The target was putative enoyl-CoA hydratase 1.

Target sequence: MSETTTAKTVVPFDEVKNLAGTDLGVTEWREVTQQMIDTFADATDDHQWIHTDPERAKDGPFGAPIAHGFLTLSLIIPFWSELFDVSGVKTKVNYGLDKVRFTSPVKVGSRIRMQITVKEVSEVKGNGLHLVADGTIEIEGQERPAVVATFLSRFYA

Starting minibinder: QRLSRRERLREDLEVAQEMQDFLAMMAEYEEEYREDGGTDEEELEAFREDTEEAQARFAKWLKKILQ

Folding the sequences together gives this model.
């Protein structure tokens, strides 16, 4: 059984609107490590034992440390870059998020990836495009996703 | 430094509260999946099984920390 990853989609600015409704595919699997979690904990000042204390977490409700939900969400950035880029722009903006749900814990050592669908692309002032995408962050070996999110990207030519 | 037994219990109970909130979100996701047009009954069954497993694991852990 092989997991086929999707080649990166790269389109010029004036063709981005053609992607509305398209499935950009899935990223490669990425392992969530204790080092990633500890670094995120330091950056966000959230050192709760369920994330950062492996010995205590081993006996805890998940049997292992788990990633902060926002760490998992923040990985949209590299996952998006893996599947999509646009040429002919001066500026690319991580504009925002709409609905986000944290739907499963992510244990240390889990592998995650993201499936991305472009929902909408619309014009905005300043020679810009507003792209709405649905992302599902999957956990290897599990039907229930880690995160379901709608994220908003903008491009200006 | 090592925490006292009271301090450890307080930290455990904070996690317990967060776990209850998370379990509520897991249950809500099944409803949201349907509302968003999801119809795959195998996925829905898997979601329910995951929620039930998480609830059972939480109950077992909670019993342990209260003993």
């Amino acid at each position: 059984m092989s997991e086929t990853t999707t080649a990166k989609t790269v389109v010029p600015f004036d063709e981005v609107k053609n992607l509305a409704g398209t499935d950009l595919g899935v990223t490669e699997w990425r392992e969530v490590t204790q080092q990633m979690i500890d670094t995120f904990a330091d950056a966000t000042d959230d050192h709760q034992w369920i994330h950062t204390d492996p010995e205590r977490a081993k006996d805890g409700p998940f049997g292992a440390p788990i990633a902060h939900g926002f760490l998992t969400l923040s990985l949209i950035i590299p996952f998006w870059s893996e599947l999509f880029d646009v040429s002919g722009v001066k500026t690319k903006v991580n504009y925002g998020l709409d609905k986000v749900r944290f739907t499963s814990p992510v244990k240390v050592g889990s592998r995650i990836r993201m499936q991305i669908t472009v929902k909408e692309v619309s014009e905005v002032k300043g020679n810009g495009l507003h792209l709405v995408a649905d992302g599902t962050i999957e956990i290897e070996g599990q039907e229930r996703p880690a995160v379901v999110a709608t994220f908003l990207s903008r491009f200006y030519a | 430094q090592r925490l006292s037994r009271r301090e450890r219990l307080r930290e455990d109970l904070e996690v317990a509260q967060e776990m209850q909130d998370f379990l509520a979100m897991m249950a809500e996701y099944e409803e949201e999946y349907r509302e968003d047009g999801g119809t795959d009954e195998e996925e829905l069954e898997a979601f329910r099984e995951d929620t039930e497993e998480a609830q059972a694991r939480f109950a077992k852990w909670l019993k342990k920390i209260l003993q």

All structures and binding outcomes here were computed, so each is a prediction rather than a measurement.

The first variant, p.Trp61Met, was expected to bind more weakly than the starting design, which remained the baseline. On the binder's second helix, Trp61 had rested against target Trp49, Gly60 and Pro61. Methionine still reached Trp49 and Pro61, but a flexible chain probably covered this patch less well than a flat ring.

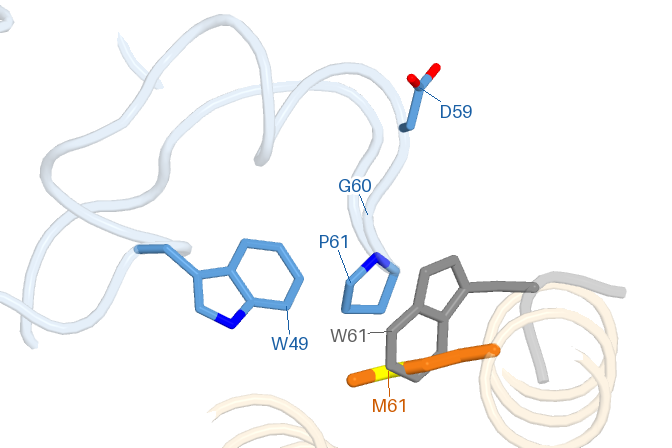
Binder p.Trp61Met near target Trp49, Gly60 and Pro61, with the old side chain gray, the new one orange and target residues blue. Each close-up shows one of several predicted models, with close polar atoms joined by dashes; the discussion ignores those that don't recur across predictions.

Following p.Glu43Lys, predicted binding was enhanced, and this variant became the baseline. Glu43, also on the second helix, had sat close to target Glu143, acid facing acid. Lysine lay against that glutamate instead, so relief of charge repulsion was the likely benefit. Binder Met25 also picked up target Arg101 and Phe102.

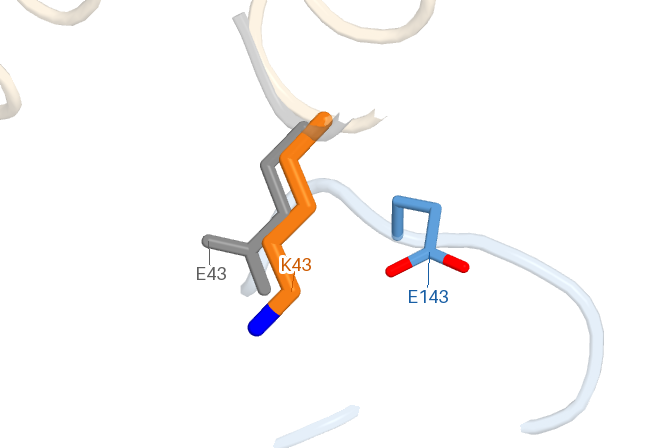
Binder p.Glu43Lys beside target Glu143.

Per the model, p.Met25Ala + p.Ala46Pro + p.Arg57Tyr severely impaired recognition of the target and was dropped. Met25 had touched target Arg101 and Phe102, Ala46 had met Glu143, and Arg57 had grazed Pro61. The variant could not be placed reliably, leaving no new contacts to read. Proline within the second helix was a natural suspect, since it interrupts backbone hydrogen bonding, but was never tested alone.

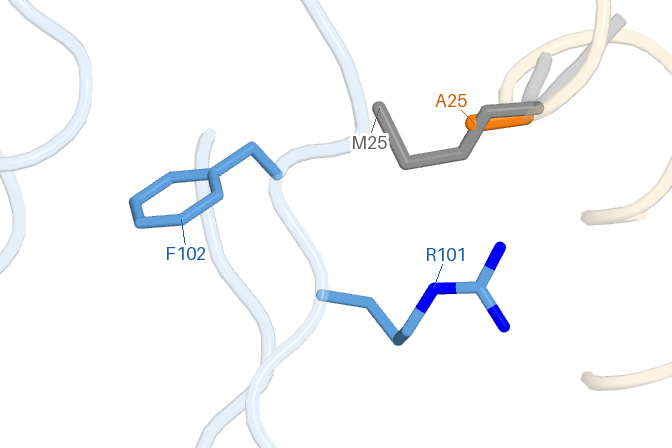
Binder p.Met25Ala with target Arg101 and Phe102.

Carrying p.Phe22Met + p.Tyr29Trp, the binder formed a predicted interaction that roughly matched the baseline's, so neither change was kept. On the first helix, Phe22 had lain along the target stretch from Phe102 to Pro105; methionine retained Pro105 and reached Phe62. Tryptophan at 29 met the same target residues as tyrosine, Thr103, Pro145 and Val148, suggesting room for a larger ring but little reward.

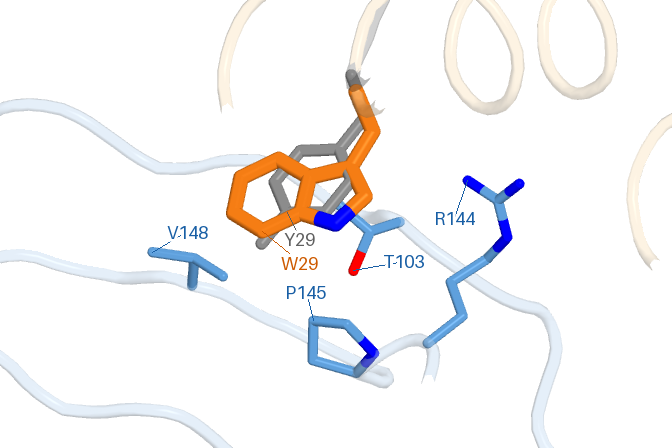
Binder p.Tyr29Trp among target Thr103, Arg144, Pro145 and Val148.

In a word, the prediction for p.Asp40Asn was neutral, and the baseline stood. Neither side chain at this binder loop position made lasting contact with the target, which probably explained the indifference. Elsewhere, binder Asp50 gained a salt bridge to target Arg144, while binder Glu32 lost one to Lys99.

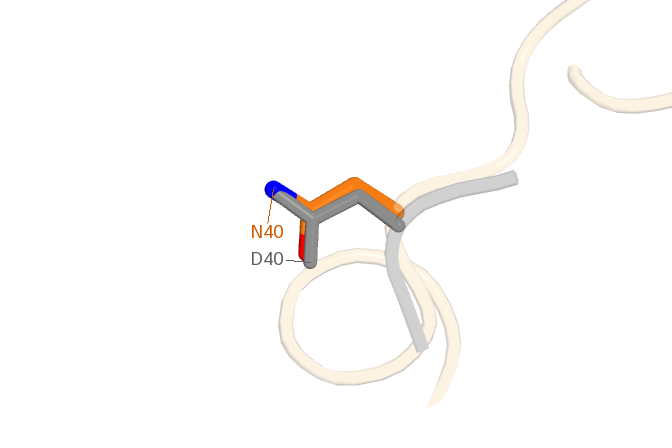
Binder p.Asp40Asn, with no target residue near enough to draw.

One would have expected p.Phe22Leu + p.Phe47Leu to bind about as tightly as the baseline, and it was not adopted. Leu22 kept target Ser104 and Pro105, giving up Phe102 and Thr103 while gaining Phe62. On the second helix, Leu47 preserved the phenylalanine's contacts with target Glu143 and Arg144, including a backbone hydrogen bond to the latter. Neither site seemed to require an aromatic ring.

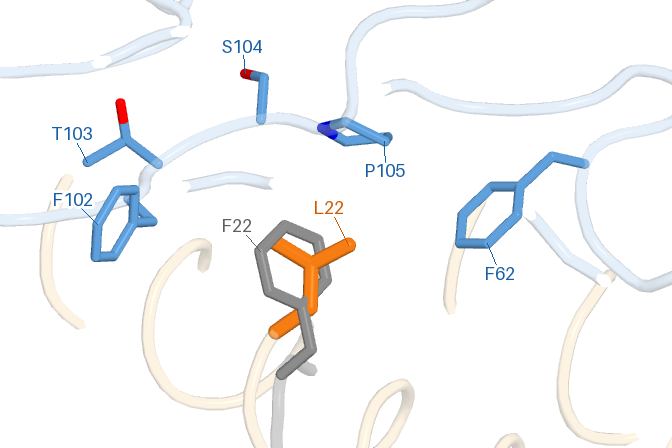
Binder p.Phe22Leu between target Phe62 and the stretch from Phe102 to Pro105.

After p.Glu30Gln + p.Glu32His, modelled binding was essentially unaltered, and the baseline stayed. Glu30 had only brushed target Arg144, and glutamine made no regular contact. Glu32 had formed salt bridges with the target strand residues Lys99 and Arg101, whereas histidine leaned on Arg101 and hydrogen-bonded to it. Those bridges were apparently replaceable, though the Asp50 bridge to target Arg144 reappeared and may have compensated.

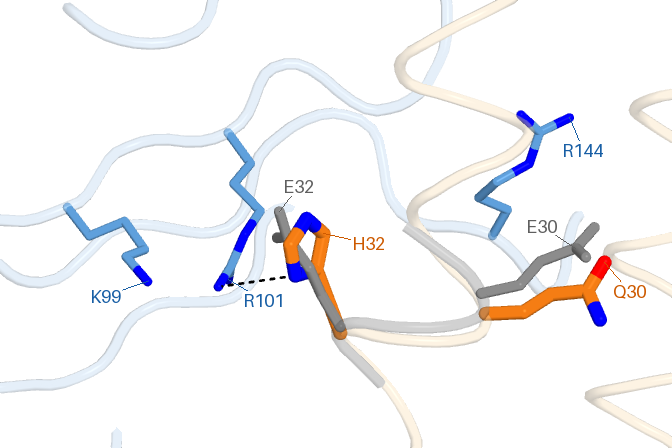
Binder p.Glu32His + p.Glu30Gln with target Lys99, Arg101 and Arg144.

The model suggested that p.Val15Gln + p.Glu30Gln impaired recognition, and the pair was discarded. Val15, on the first helix, had nestled against target Gln48, Trp49 and Ile50; glutamine lost Gln48 and brought a polar amide to the two hydrophobic residues. Position 30 remained marginal to target Arg144. Since p.Glu30Gln had just appeared in a neutral pair, position 15 was the likelier cause.

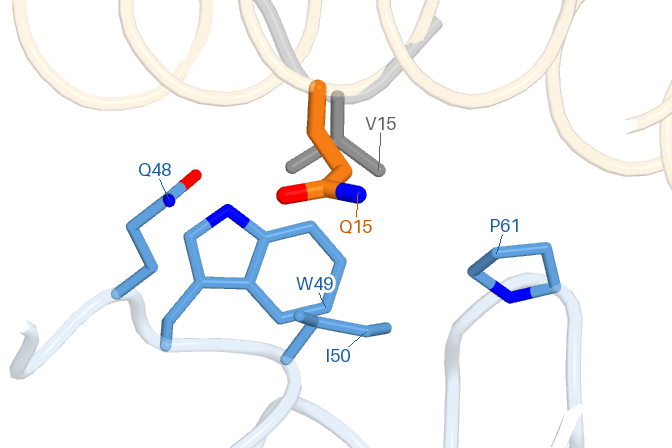
Binder p.Val15Gln near target Gln48, Trp49, Ile50 and Pro61.

With p.Lys43Arg, the computed interaction was about as strong as the baseline's, so lysine stayed. Where lysine had simply touched target Glu143, arginine formed a salt bridge with it and a hydrogen bond to its backbone. That this brought no clear gain suggested that removing the original acid had mattered more than the choice of base.

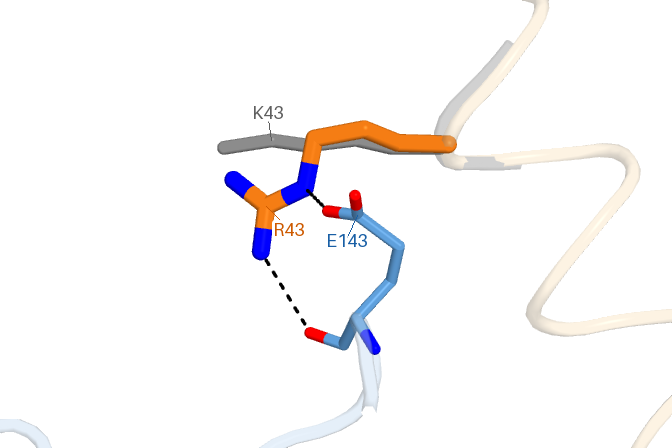
Binder p.Lys43Arg beside target Glu143.

For p.Val15Tyr + p.Phe47Tyr, the one-word prediction was worse, and both changes were left behind. Tyr15 kept the valine's target partners and added Phe62, while Tyr47 reproduced the phenylalanine's contacts with target Glu143 and Arg144. These contacts did not explain the decline, although crowding at position 15 was one possibility.

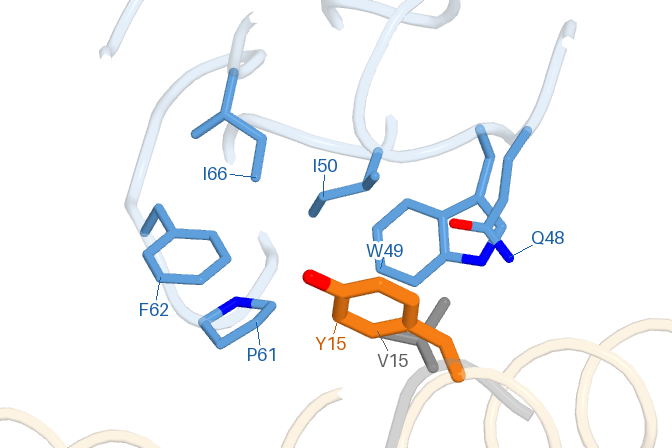
Binder p.Val15Tyr among target Gln48, Trp49, Ile50 and Phe62.

The p.Met25Ser + p.Trp61Phe variant was expected to bind more tightly and became the new baseline. Serine exchanged methionine's contacts with target Arg101 and Phe102 for a hydrogen bond to the Phe102 backbone. Phe61 kept a ring against target Trp49 and Pro61. Like methionine at 61, it lost Gly60, so that contact alone was unlikely to explain the earlier setback. Binder Glu11, Val15 and Phe22 gained contacts with target Trp49, Pro61 and Phe62, respectively, while binder Arg8 left target Arg56. The smaller side chains may have let the helices settle differently, but neither change could be credited alone.

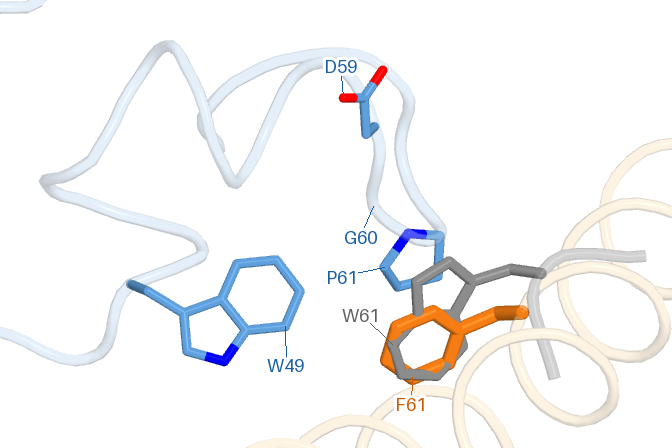
Binder p.Trp61Phe near target Trp49, Gly60 and Pro61.

Following p.Ser25Asn + p.Lys43Tyr + p.Phe47Gln, predicted binding was reduced, and the baseline was retained. Asn25 kept the hydrogen bond to target Phe102 and also touched Arg101 and Thr103. Tyr43 lost the lysine's contact with target Glu143, and Gln47 also left Glu143 while adding a hydrogen bond to Arg144. The contacts just gained by binder residues 11, 15 and 22 disappeared. Extra polar bonding apparently did not make up for the lost packing.

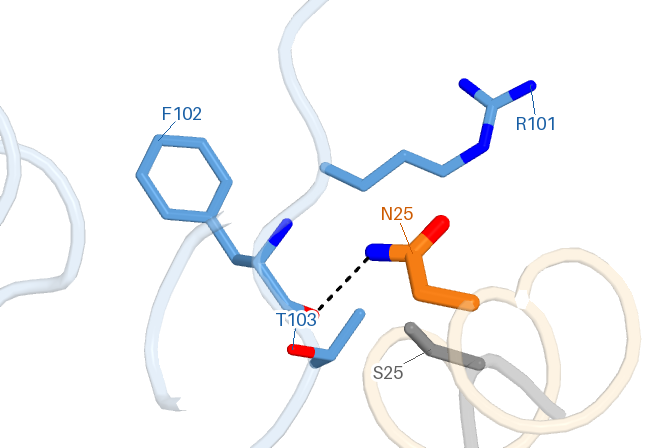
Binder p.Ser25Asn with target Arg101, Phe102 and Thr103.

According to the model, p.Ser25Phe + p.Glu30Lys greatly impaired recognition, and it too was discarded. Phe25 could not make serine's hydrogen bond and only skimmed target Phe102. Lys30 lost the glutamate's faint contact with target Arg144, as binder Tyr29 lost its own. A bulky ring may have pushed the first helix away, or the lysine may have been repelled by Arg144; this variant could not separate the two.

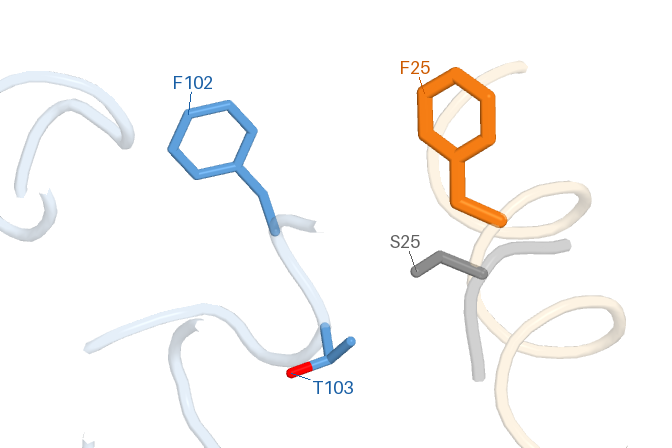
Binder p.Ser25Phe next to target Phe102 and Thr103.

Bearing p.Glu11Gln, the binder roughly equalled the baseline in predicted strength, and glutamate was retained. This first-helix residue still lay against target Trp49, and its salt bridge to Arg56 became a hydrogen bond. A neutral polar partner seemed to serve that arginine about as well.

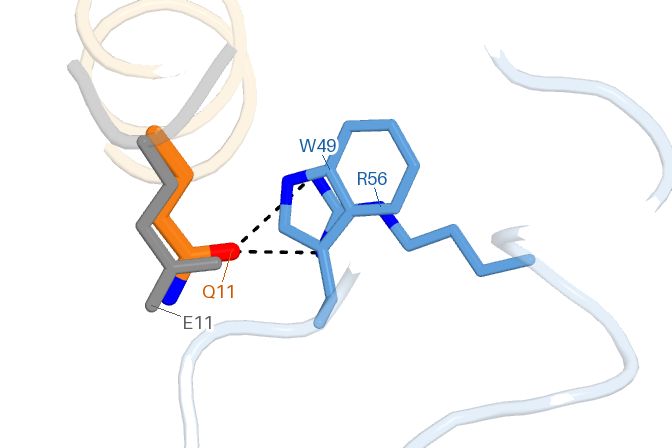
Binder p.Glu11Gln with target Trp49 and Arg56.

Summed up in a word, p.Glu11Ile + p.Glu18Arg + p.Phe47Trp was predicted to be worse, and the baseline held. Ile11 gave up the bond to target Arg56 and made only glancing contact with Gln48 and Trp49. Arg18 traded glutamate's hydrogen bond to target Gln48 for packing there, a salt bridge to Asp46 and a hydrogen bond to His51. Trp47 kept the phenylalanine's contacts with target Glu143 and Arg144. Losing a polar partner for Arg56 was a plausible, though unisolated, cause.

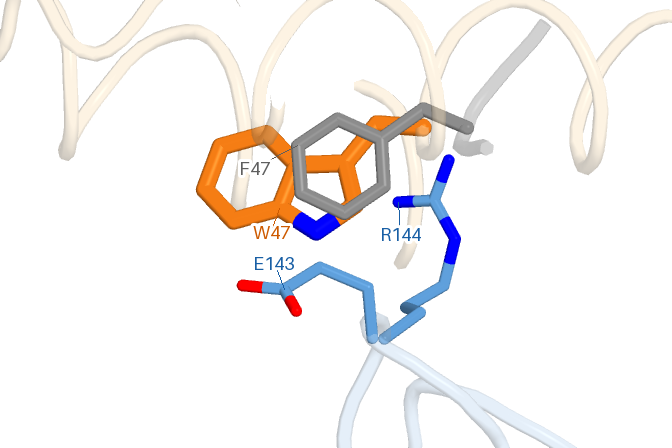
Binder p.Phe47Trp against target Glu143 and Arg144.

One would have expected p.Met19Ala + p.Phe22Tyr + p.Lys60Ala to bind more tightly than the baseline, and all three changes were kept. Ala19 still touched target Pro61 and Phe62, as methionine had. Tyr22 retained target Phe62, Phe102, Ser104 and Pro105 and added Thr103. Position 60 had no persistent contact before or after. Binder Asp12 gained a hydrogen bond to target Trp49, and binder Arg57 reached Phe62. Trimming residue 19 may have made room for the tyrosine, but their contributions were not separated.

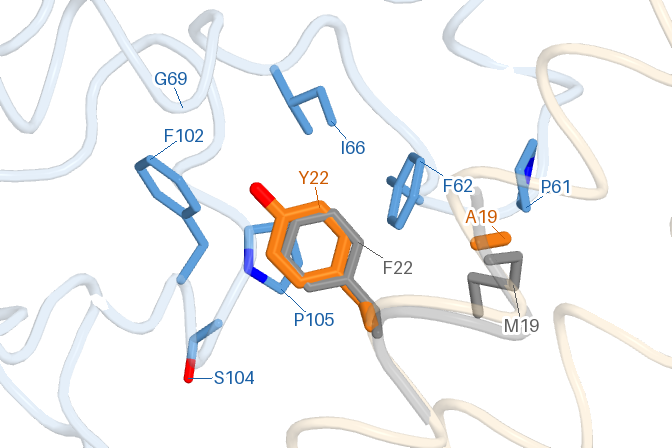
Binder p.Phe22Tyr + p.Met19Ala near target Pro61, Phe62, Phe102, Ser104 and Pro105.

That variant was the best overall, with a confidently modelled interface and far better predicted binding than the start. It carried p.Met19Ala + p.Phe22Tyr + p.Met25Ser + p.Glu43Lys + p.Lys60Ala + p.Trp61Phe.

Final sequence: QRLSRRERLREDLEVAQEAQDYLASMAEYEEEYREDGGTDEEKLEAFREDTEEAQARFAAFLKKILQ

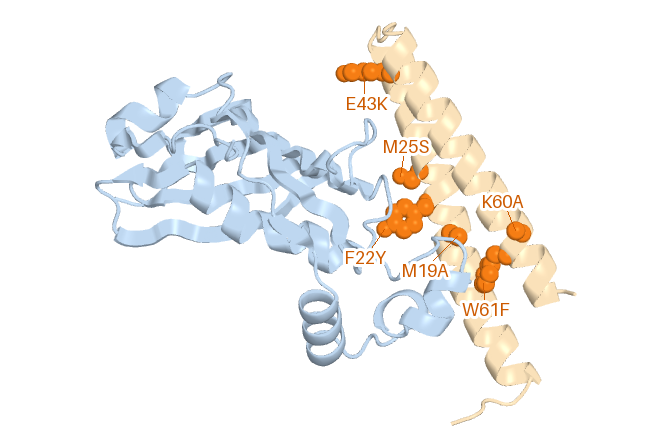
The final complex, with the target pale blue, the binder pale orange and side chains that differ from the start as orange spheres.

The predictions favored covering the target's Trp49, Ile50, Pro61 and Phe62 patch with compact hydrophobic residues at binder positions 15 and 19 and an aromatic ring at 61. Along target Phe102 to Pro105, the best combination had tyrosine at 22, a small hydrogen-bonding serine at 25 and a ring at 29. Target Arg56 was suited by acidic or polar partners at 11 and 12, and Arg101 by one at 32. Target Glu143 favored a base at 43, with a hydrophobic residue at 47 lying against it and Arg144. The clearest things to avoid were an acid at 43 and methionine at 61. Less certainly, because they came with other changes, the predictions disfavored glutamine or tyrosine at 15, phenylalanine at 25, isoleucine at 11 and proline within the second helix.